The starting design was a 73-residue minibinder that laid two helices and a short strand against a DUF4258 domain-containing protein from Candidatus Taylorbacteria. All structures and binding changes described here were predicted by a computational model, and none was measured.

Target sequence: MKLRFSYHCQFRLYERKIDIDHIKKAIIVPDIKQDVSEGRTKVQKKIGEKIIKVVYYKSTYKDKKEEYNIITAYYL

Starting binder sequence: GLSLREMAEEFRREFKNNAFRPYQRAKRSGDEAEYERARRMMDKYQGKYKALKEFMRERGMDLNKVSSNVIDD

In silico complex, binder last:
């Protein structure tokens, strides 16, 4: 799975102490998944005592691997 | 000297190798000393990021538009 972030997003995730592996788990096996406006997808997953929410969009070309562009993530 | 694009690419490589990846490894390992060192490096590169972003903005370039991080599995 290829994840892509802006620098701003990465430092915000760092400040929020977001675990990147939790982002991956929420994308792969979400508890809740909603397609929303502008091609974005919202997913939610309970991991231990925490619930993570992730907003992303996918980028694809004909012969290229899918990339998950992480817009934001946070714990509830 | 380095061009603005070369500076952005050098920052991307240094941040990834010296801060971002070590921080993720330290979180997985649970080693407290390793975690503290990695956090200090993340803080250092956050400062470097802010300085480079402002330097490039003053010269008409947005660092976030010319460079990004990617994690491969």
């Amino acid at each position: 799975m290829k994840l892509r972030f802006s620098y701003h997003c990465q430092f915000r995730l760092y400040e929020r102490k977001i675990d990147i592996d939790h982002i991956k788990k929420a994308i792969i096996v979400p508890d809740i998944k909603q397609d929303v406006s502008e091609g974005r997808t919202k997913v939610q997953k309970k991991i231990g005592e925490k619930i993570i929410k992730v907003v992303y969009y996918k980028s694809t070309y004909k012969d290229k691997k899918e990339e998950y562009n992480i817009i934001t993530a946070y714990y509830l | 000297g380095l061009s603005l694009r070369e500076m952005a690419e050098e920052f991307r490589r240094e941040f990834k190798n010296n801060a971002f990846r070590p921080y993720q490894r330290a979180k997985r390992s649970g080693d407290e000393a390793e975690y503290e060192r990695a956090r200090r490096m993340m803080d250092k590169y956050q400062g470097k990021y802010k300085a480079l972003k402002e330097f490039m903005r003053e010269r008409g370039m947005d660092l976030n538009k010319v460079s990004s991080n990617v994690i491969d599995d």

The binder's helices covered a helical face of the target bearing Tyr7, Gln10, Phe11 and Tyr14. Near the binder's C-terminus, Asn69 and Ile71 paired through their backbones with the target's strand at Phe5 and Leu3, while the binder's Asp72 and Asp73 formed salt bridges with the target's Lys2 and Lys24. Each candidate was made from the running best, initially this design, and compared with it.

Ser67Phe, in the binder loop preceding the strand, was predicted to be neutral and was not kept. Serine had rested against the target's Tyr7 and hydrogen-bonded to it, whereas phenylalanine only grazed that residue. The salt bridge from binder Asp72 to target Lys2 also disappeared, so neither polar link seemed essential.

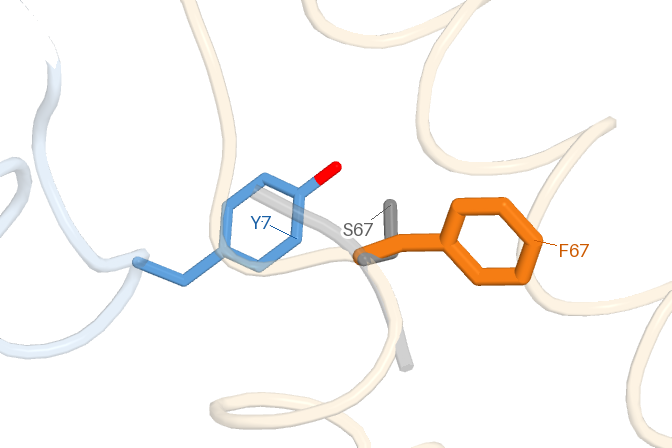
Ser67Phe beside the target's Tyr7, with the old side chain in gray, the new one in orange and target residues in blue. The close-ups each come from a single predicted structure, whose polar contacts are dashed; only those that persist from model to model count as bonds in the text.

Met42Tyr, in the binder's second helix, ranked far worse. Methionine had lain against the target's Tyr14. Tyrosine kept that contact, reached the target's Phe11 and hydrogen-bonded to the backbone of its Gln10, but the backbone hydrogen bond from binder Arg39 to Tyr14 was lost. A rigid ring may have displaced neighbors that the flexible methionine had accommodated.

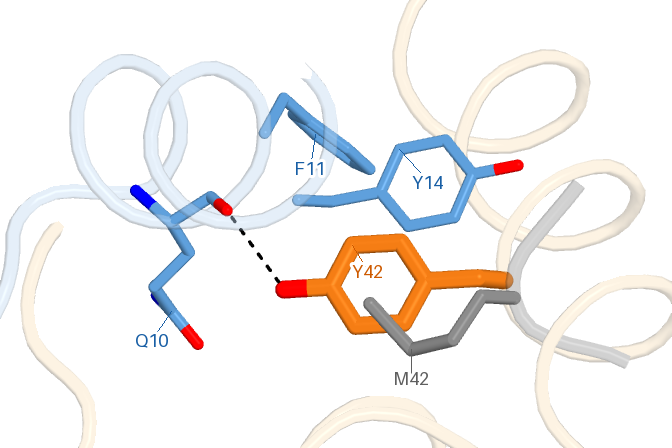
Met42Tyr with the target's Gln10, Phe11 and Tyr14.

The predicted effect of Arg12Val, in the first helix, was strongly negative. Both side chains touched the target's Tyr7, although the binder's Ser67 no longer nestled against that ring. The contacts hardly accounted for so large a change. Valine is short, branched at the β-carbon and less suited to helices than arginine, which may have contributed.

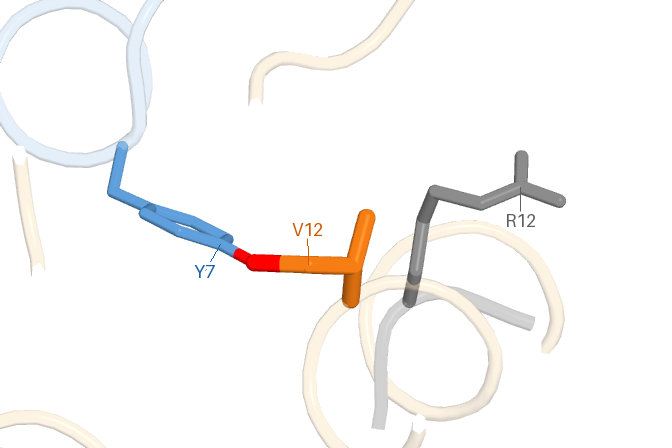
Arg12Val next to the target's Tyr7.

Phe11Ile, one position earlier in the same helix, also ranked far worse. The binder's phenylalanine had leaned on the target's Tyr7, but with isoleucine the model could not place the binder reliably, so the new contacts were unknown. Losing a broad aromatic surface was a plausible cause.

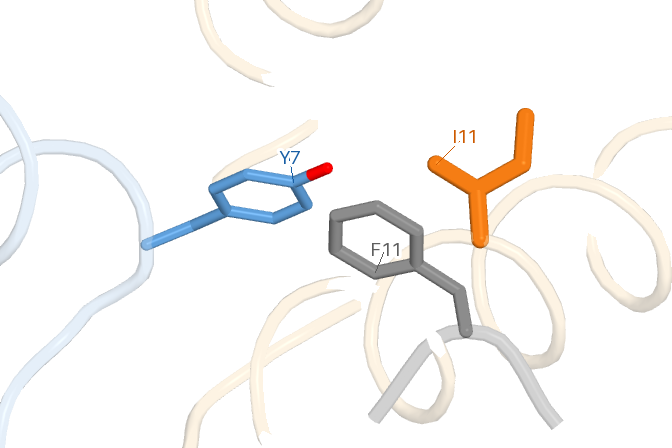
Phe11Ile in the vicinity of the target's Tyr7.

With Tyr49Ile in the second helix, the design was expected to be a weaker binder. Isoleucine met the same target residues as tyrosine, Tyr7 and Phe11, and the binder's Gln24 and Lys27 even gained hydrogen bonds to the target backbone. The smaller, branched side chain probably covered the two rings less well.

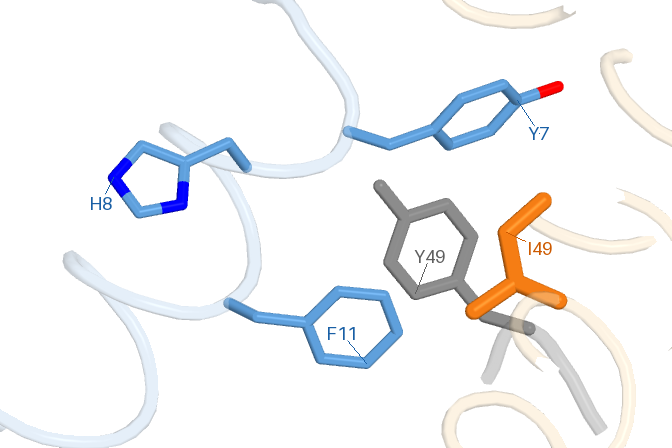
Tyr49Ile facing the target's Tyr7, His8 and Phe11.

The paired loop replacements Asn64Asp/Ser67Phe were predicted to be deleterious. Asparagine had only skimmed the target's Tyr7 and His8, and aspartate was similarly marginal there and at Ser6. Phenylalanine again gave up serine's hydrogen bond to Tyr7. Since Ser67Phe alone had been neutral, the result pointed to aspartate in this setting, or to the combination, though the contacts offered no clear reason.

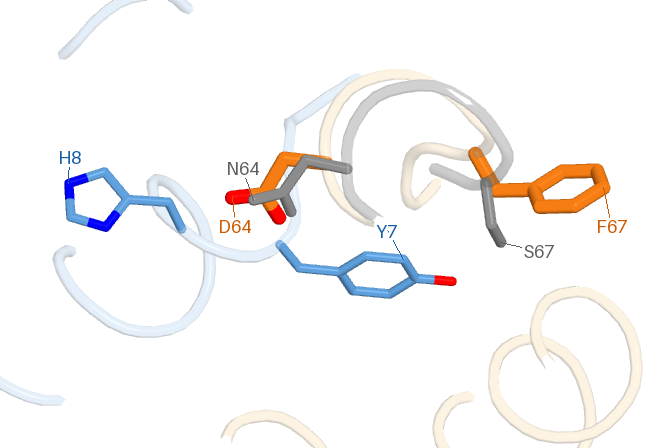
Asn64Asp/Ser67Phe near the target's Tyr7 and His8.

Phe15His, in the first helix, ranked worse. Phenylalanine had spanned the target's Tyr7, Gln10 and Phe11, while histidine retained the aromatic partners but lost Gln10. A smaller, more polar ring was probably a poorer match for this largely hydrophobic pocket.

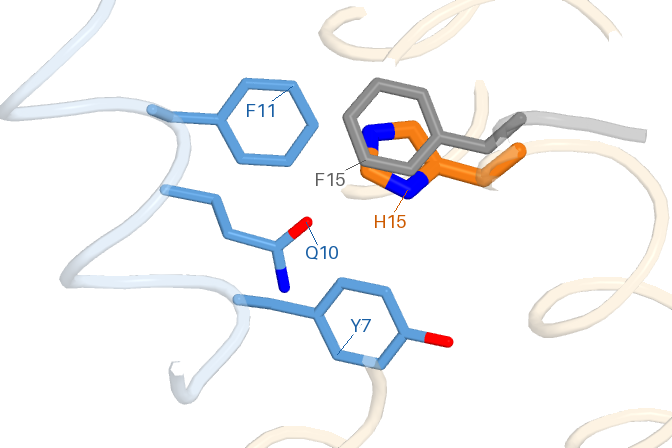
Phe15His among the target's Tyr7, Gln10 and Phe11.

For Phe11Met, the predicted effect was negative. Methionine preserved the contact with the target's Tyr7, and the backbone of binder Arg12 gained a hydrogen bond to that residue. Together with the isoleucine result, this suggested that hydrophobicity alone was insufficient at binder position 11 and that the flat ring mattered.

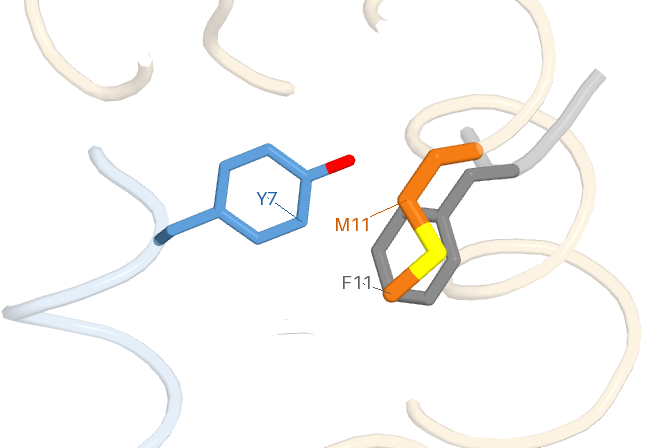
Phe11Met against the target's Tyr7.

Met56Phe, in the second helix, ranked far better and became the running best. Neither side chain made a lasting contact with the target. Elsewhere, the binder's Asn64 settled against the target's Ser6 and the backbone of binder Ser68 hydrogen-bonded to Tyr7, while binder Phe15 drew away from Tyr7. The benefit was presumably indirect, perhaps because phenylalanine filled out the binder's own core and repositioned the following loop. The Asp72 salt bridge vanished here too, as in most earlier candidates, making it a poor guide to outcome.

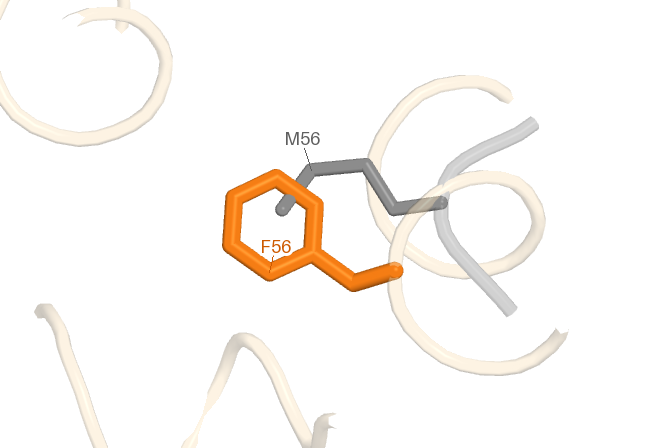
Met56Phe, with no target residue near enough to be shown.

On this new background, Phe20Met/Tyr49Phe, with a replacement in each helix, was expected to be a much weaker binder. Methionine still touched the target's Gln10, and phenylalanine still met its Tyr7 and Phe11. However, binder Asn64 left the target's Ser6, and binder Arg28 came close to the like-charged target Lys24. The loss could not be assigned to either the missing ring at position 20 or the missing hydroxyl at 49.

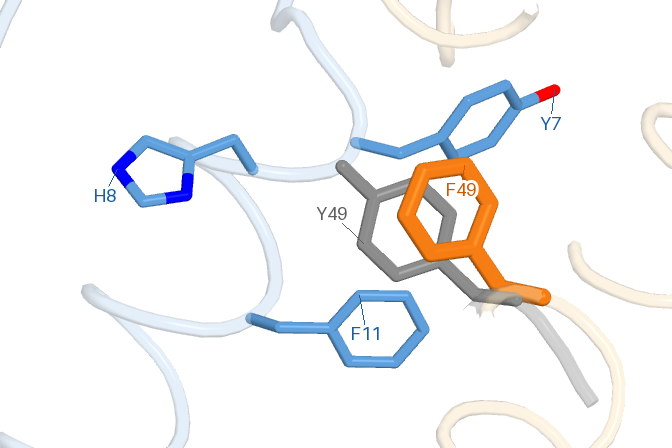
Tyr49Phe with the target's Tyr7, His8 and Phe11.

Gln46Arg, in the second helix, was predicted to be deleterious. Glutamine had lain on the target's Phe11 and hydrogen-bonded to its Glu15. Arginine kept the former contact, turned the latter into a salt bridge and reached Tyr14. Yet the binder's Asn64 lost its hold on the target's Ser6 and on the backbone of Tyr7 and His8. The longer side chain may have shifted the binder enough to outweigh the charge pairing.

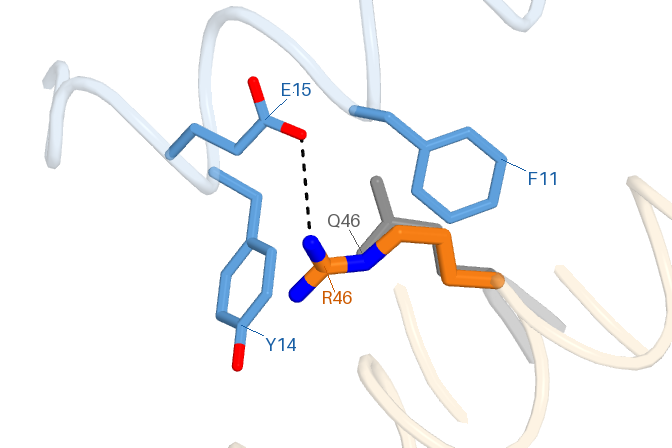
Gln46Arg alongside the target's Phe11, Tyr14 and Glu15.

Asp43Pro, a turn earlier in that helix, ranked far worse. Aspartate's hydrogen bond to the target's Tyr14 gave way to simple nonpolar contact, and binder Asn64 again lost its contacts. Proline lacks the backbone NH that a helix needs, so distortion of the helix probably compounded the loss of the polar link.

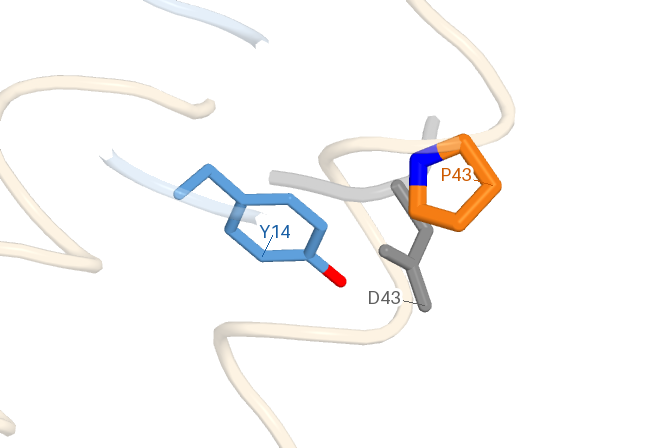
Asp43Pro beside the target's Tyr14.

Phe20Leu/Ile71Ala had a strongly negative predicted effect. In the first helix, leucine maintained phenylalanine's contact with the target's Gln10. In the strand, isoleucine had paired with the backbone of the target's Leu3 and covered its Phe5, whereas alanine merely brushed Leu3. Alanine's small size and low strand preference could have loosened the pairing, but the share of each replacement was unresolved.

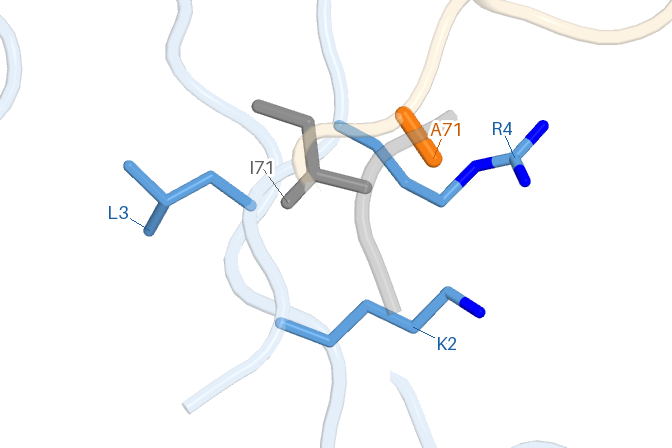
Ile71Ala with the target's Lys2, Leu3 and Arg4, the old binder being superimposed on the new pose.

Lys27Leu/Asn64Asp ranked better and was carried forward, with Phe56, as the running best. In the first helix, lysine had by then only skirted the target's Ile18 and Asp19, while leucine lay against its Lys17. In the loop, aspartate surrendered asparagine's contact with the target's Ser6 and its hydrogen bonds to the backbone of Tyr7 and His8, retaining only a slight touch on Tyr7. The binder's Arg12 and Phe15 regained Tyr7, and its Tyr23 hydrogen-bonded to the backbone of the target's Tyr14.

Leucine may have suited the hydrocarbon stem of Lys17 better than another positive residue did, although neither replacement was tested alone. The result also cautioned against blaming earlier losses solely on the contacts of Asn64.

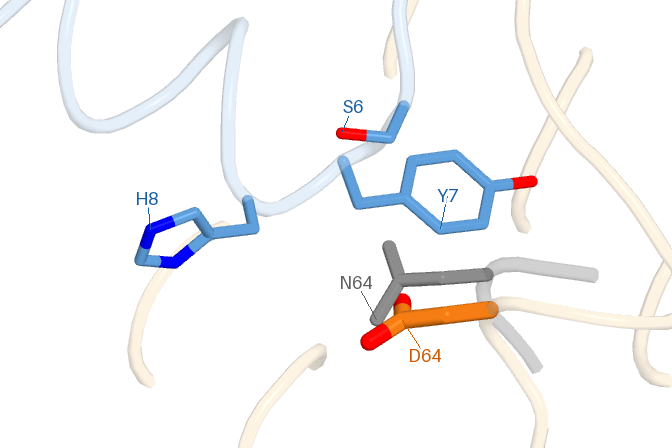
Asn64Asp near the target's Ser6, Tyr7 and His8.

Leu27Met ranked about the same, and leucine was retained. Methionine extended the contact from the target's Lys17 to Ile18 and Asp19, but binder Tyr23 lost its hydrogen bond to Tyr14 and binder Asp43 fitted less closely against that ring. The position appeared to accept either nonpolar side chain.

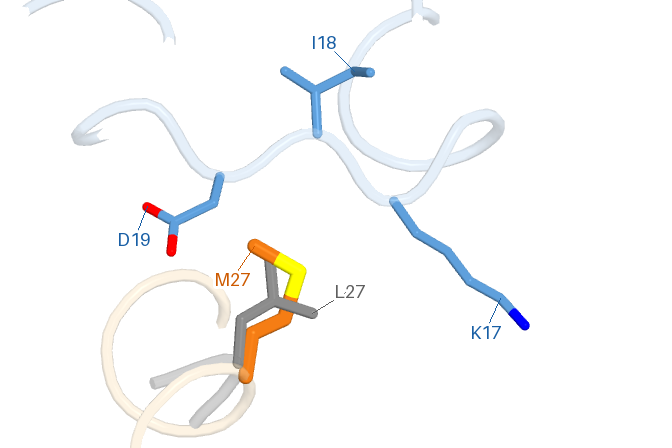
Leu27Met along the target's Lys17, Ile18 and Asp19.

Phe20Leu/Met42Trp was predicted to be strongly deleterious. Leucine still met the target's Gln10, and tryptophan touched its Phe11 and Tyr14, as methionine did in the running best. The binder's Gln24, however, lost its hydrogen bonds to the backbone of the target's Ile18 and Ile20, and binder Arg12 left Tyr7. Crowding at position 42 would agree with the tyrosine result, but Phe20Leu could also have been responsible.

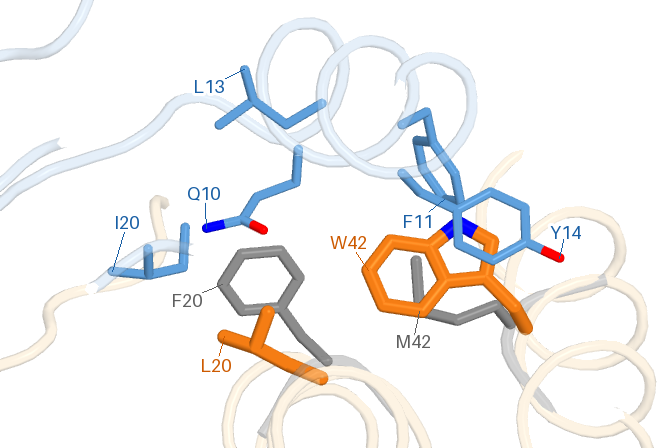
Phe20Leu/Met42Trp with the target's Gln10, Phe11, Leu13, Tyr14 and Ile20.

The combination Tyr49Leu/Asn69Phe was expected to be a weaker binder. Leucine kept tyrosine's target partners, Tyr7 and Phe11. In the strand, phenylalanine preserved the backbone pairing with the target's Phe5 and touched Phe5, Tyr7 and Gln10, but could not supply asparagine's hydrogen bond to Gln10. The binder's Arg12 and Leu63 both left Tyr7, and Arg12 approached the positively charged target Arg4. Either replacement might have unsettled the cluster around Tyr7.

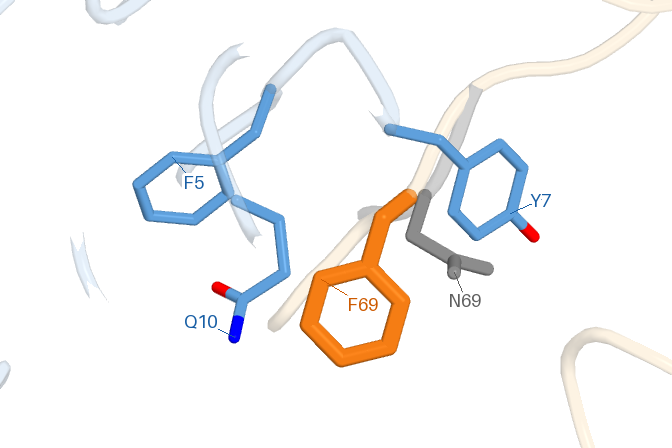
Asn69Phe among the target's Phe5, Tyr7 and Gln10.

Gln24Ala/Tyr49Trp ranked far worse. In the first helix, alanine lost glutamine's hydrogen bonds to the backbone of the target's Ile18 and Ile20 and scarcely reached Ile20. Tryptophan added the target's His8 to the contacts with Tyr7 and Phe11, while the salt bridge from binder Arg28 to target Asp19 broke. The lost polar anchoring, the bulkier ring or both could have accounted for the result.

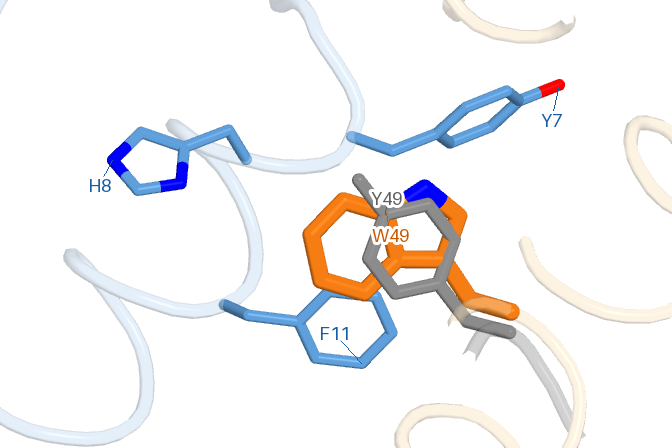
Tyr49Trp facing the target's Tyr7, His8 and Phe11.

The best design overall therefore carried Lys27Leu/Met56Phe/Asn64Asp. It ranked far better than the starting design, and its interface was predicted with confidence.

Final binder sequence: GLSLREMAEEFRREFKNNAFRPYQRALRSGDEAEYERARRMMDKYQGKYKALKEFFRERGMDLDKVSSNVIDD

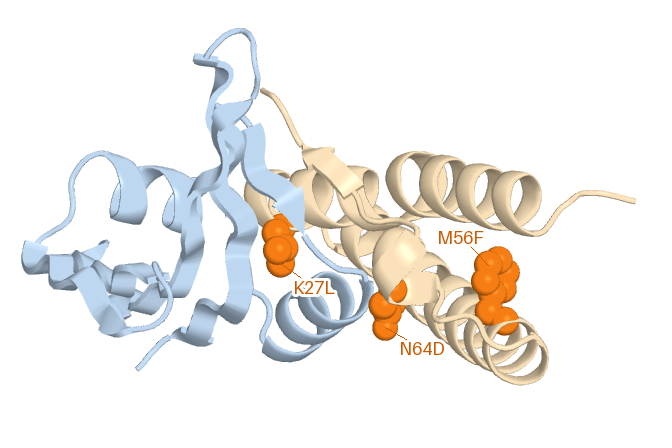
The whole final complex, with the target in pale blue, the binder in pale orange and the side chains that differ from the start as orange spheres.

Taken together, the predictions favored a close fit around the target's Tyr7, Gln10, Phe11 and Tyr14. On the binder, this meant phenylalanine at 11 and 15, the long arginine at 12 and tyrosine at 49, along with flexible methionine at 42 and the hydrogen-bonding Asp43 and Gln46. Toward the edges, the favored design paired Asn69 and Ile71 with the target's strand, bonded Gln24 to the target's backbone and set Arg28 against the target's Asp19 and Asp21. Support for binder Phe20, Gln24, Asn69 and Ile71 came only from paired replacements and was less certain. Leucine and methionine served about equally at 27, and phenylalanine at 56 was strongly favored despite making no steady contact with the target.

The predictions disfavored smaller or nonaromatic substitutes for the binder rings around the target's Tyr7, valine at 12, bulky rings at 42, proline at 43 and arginine at 46. Additional contacts, even a salt bridge, often accompanied a worse rank, and the largest predicted gain came from a replacement behind the interface.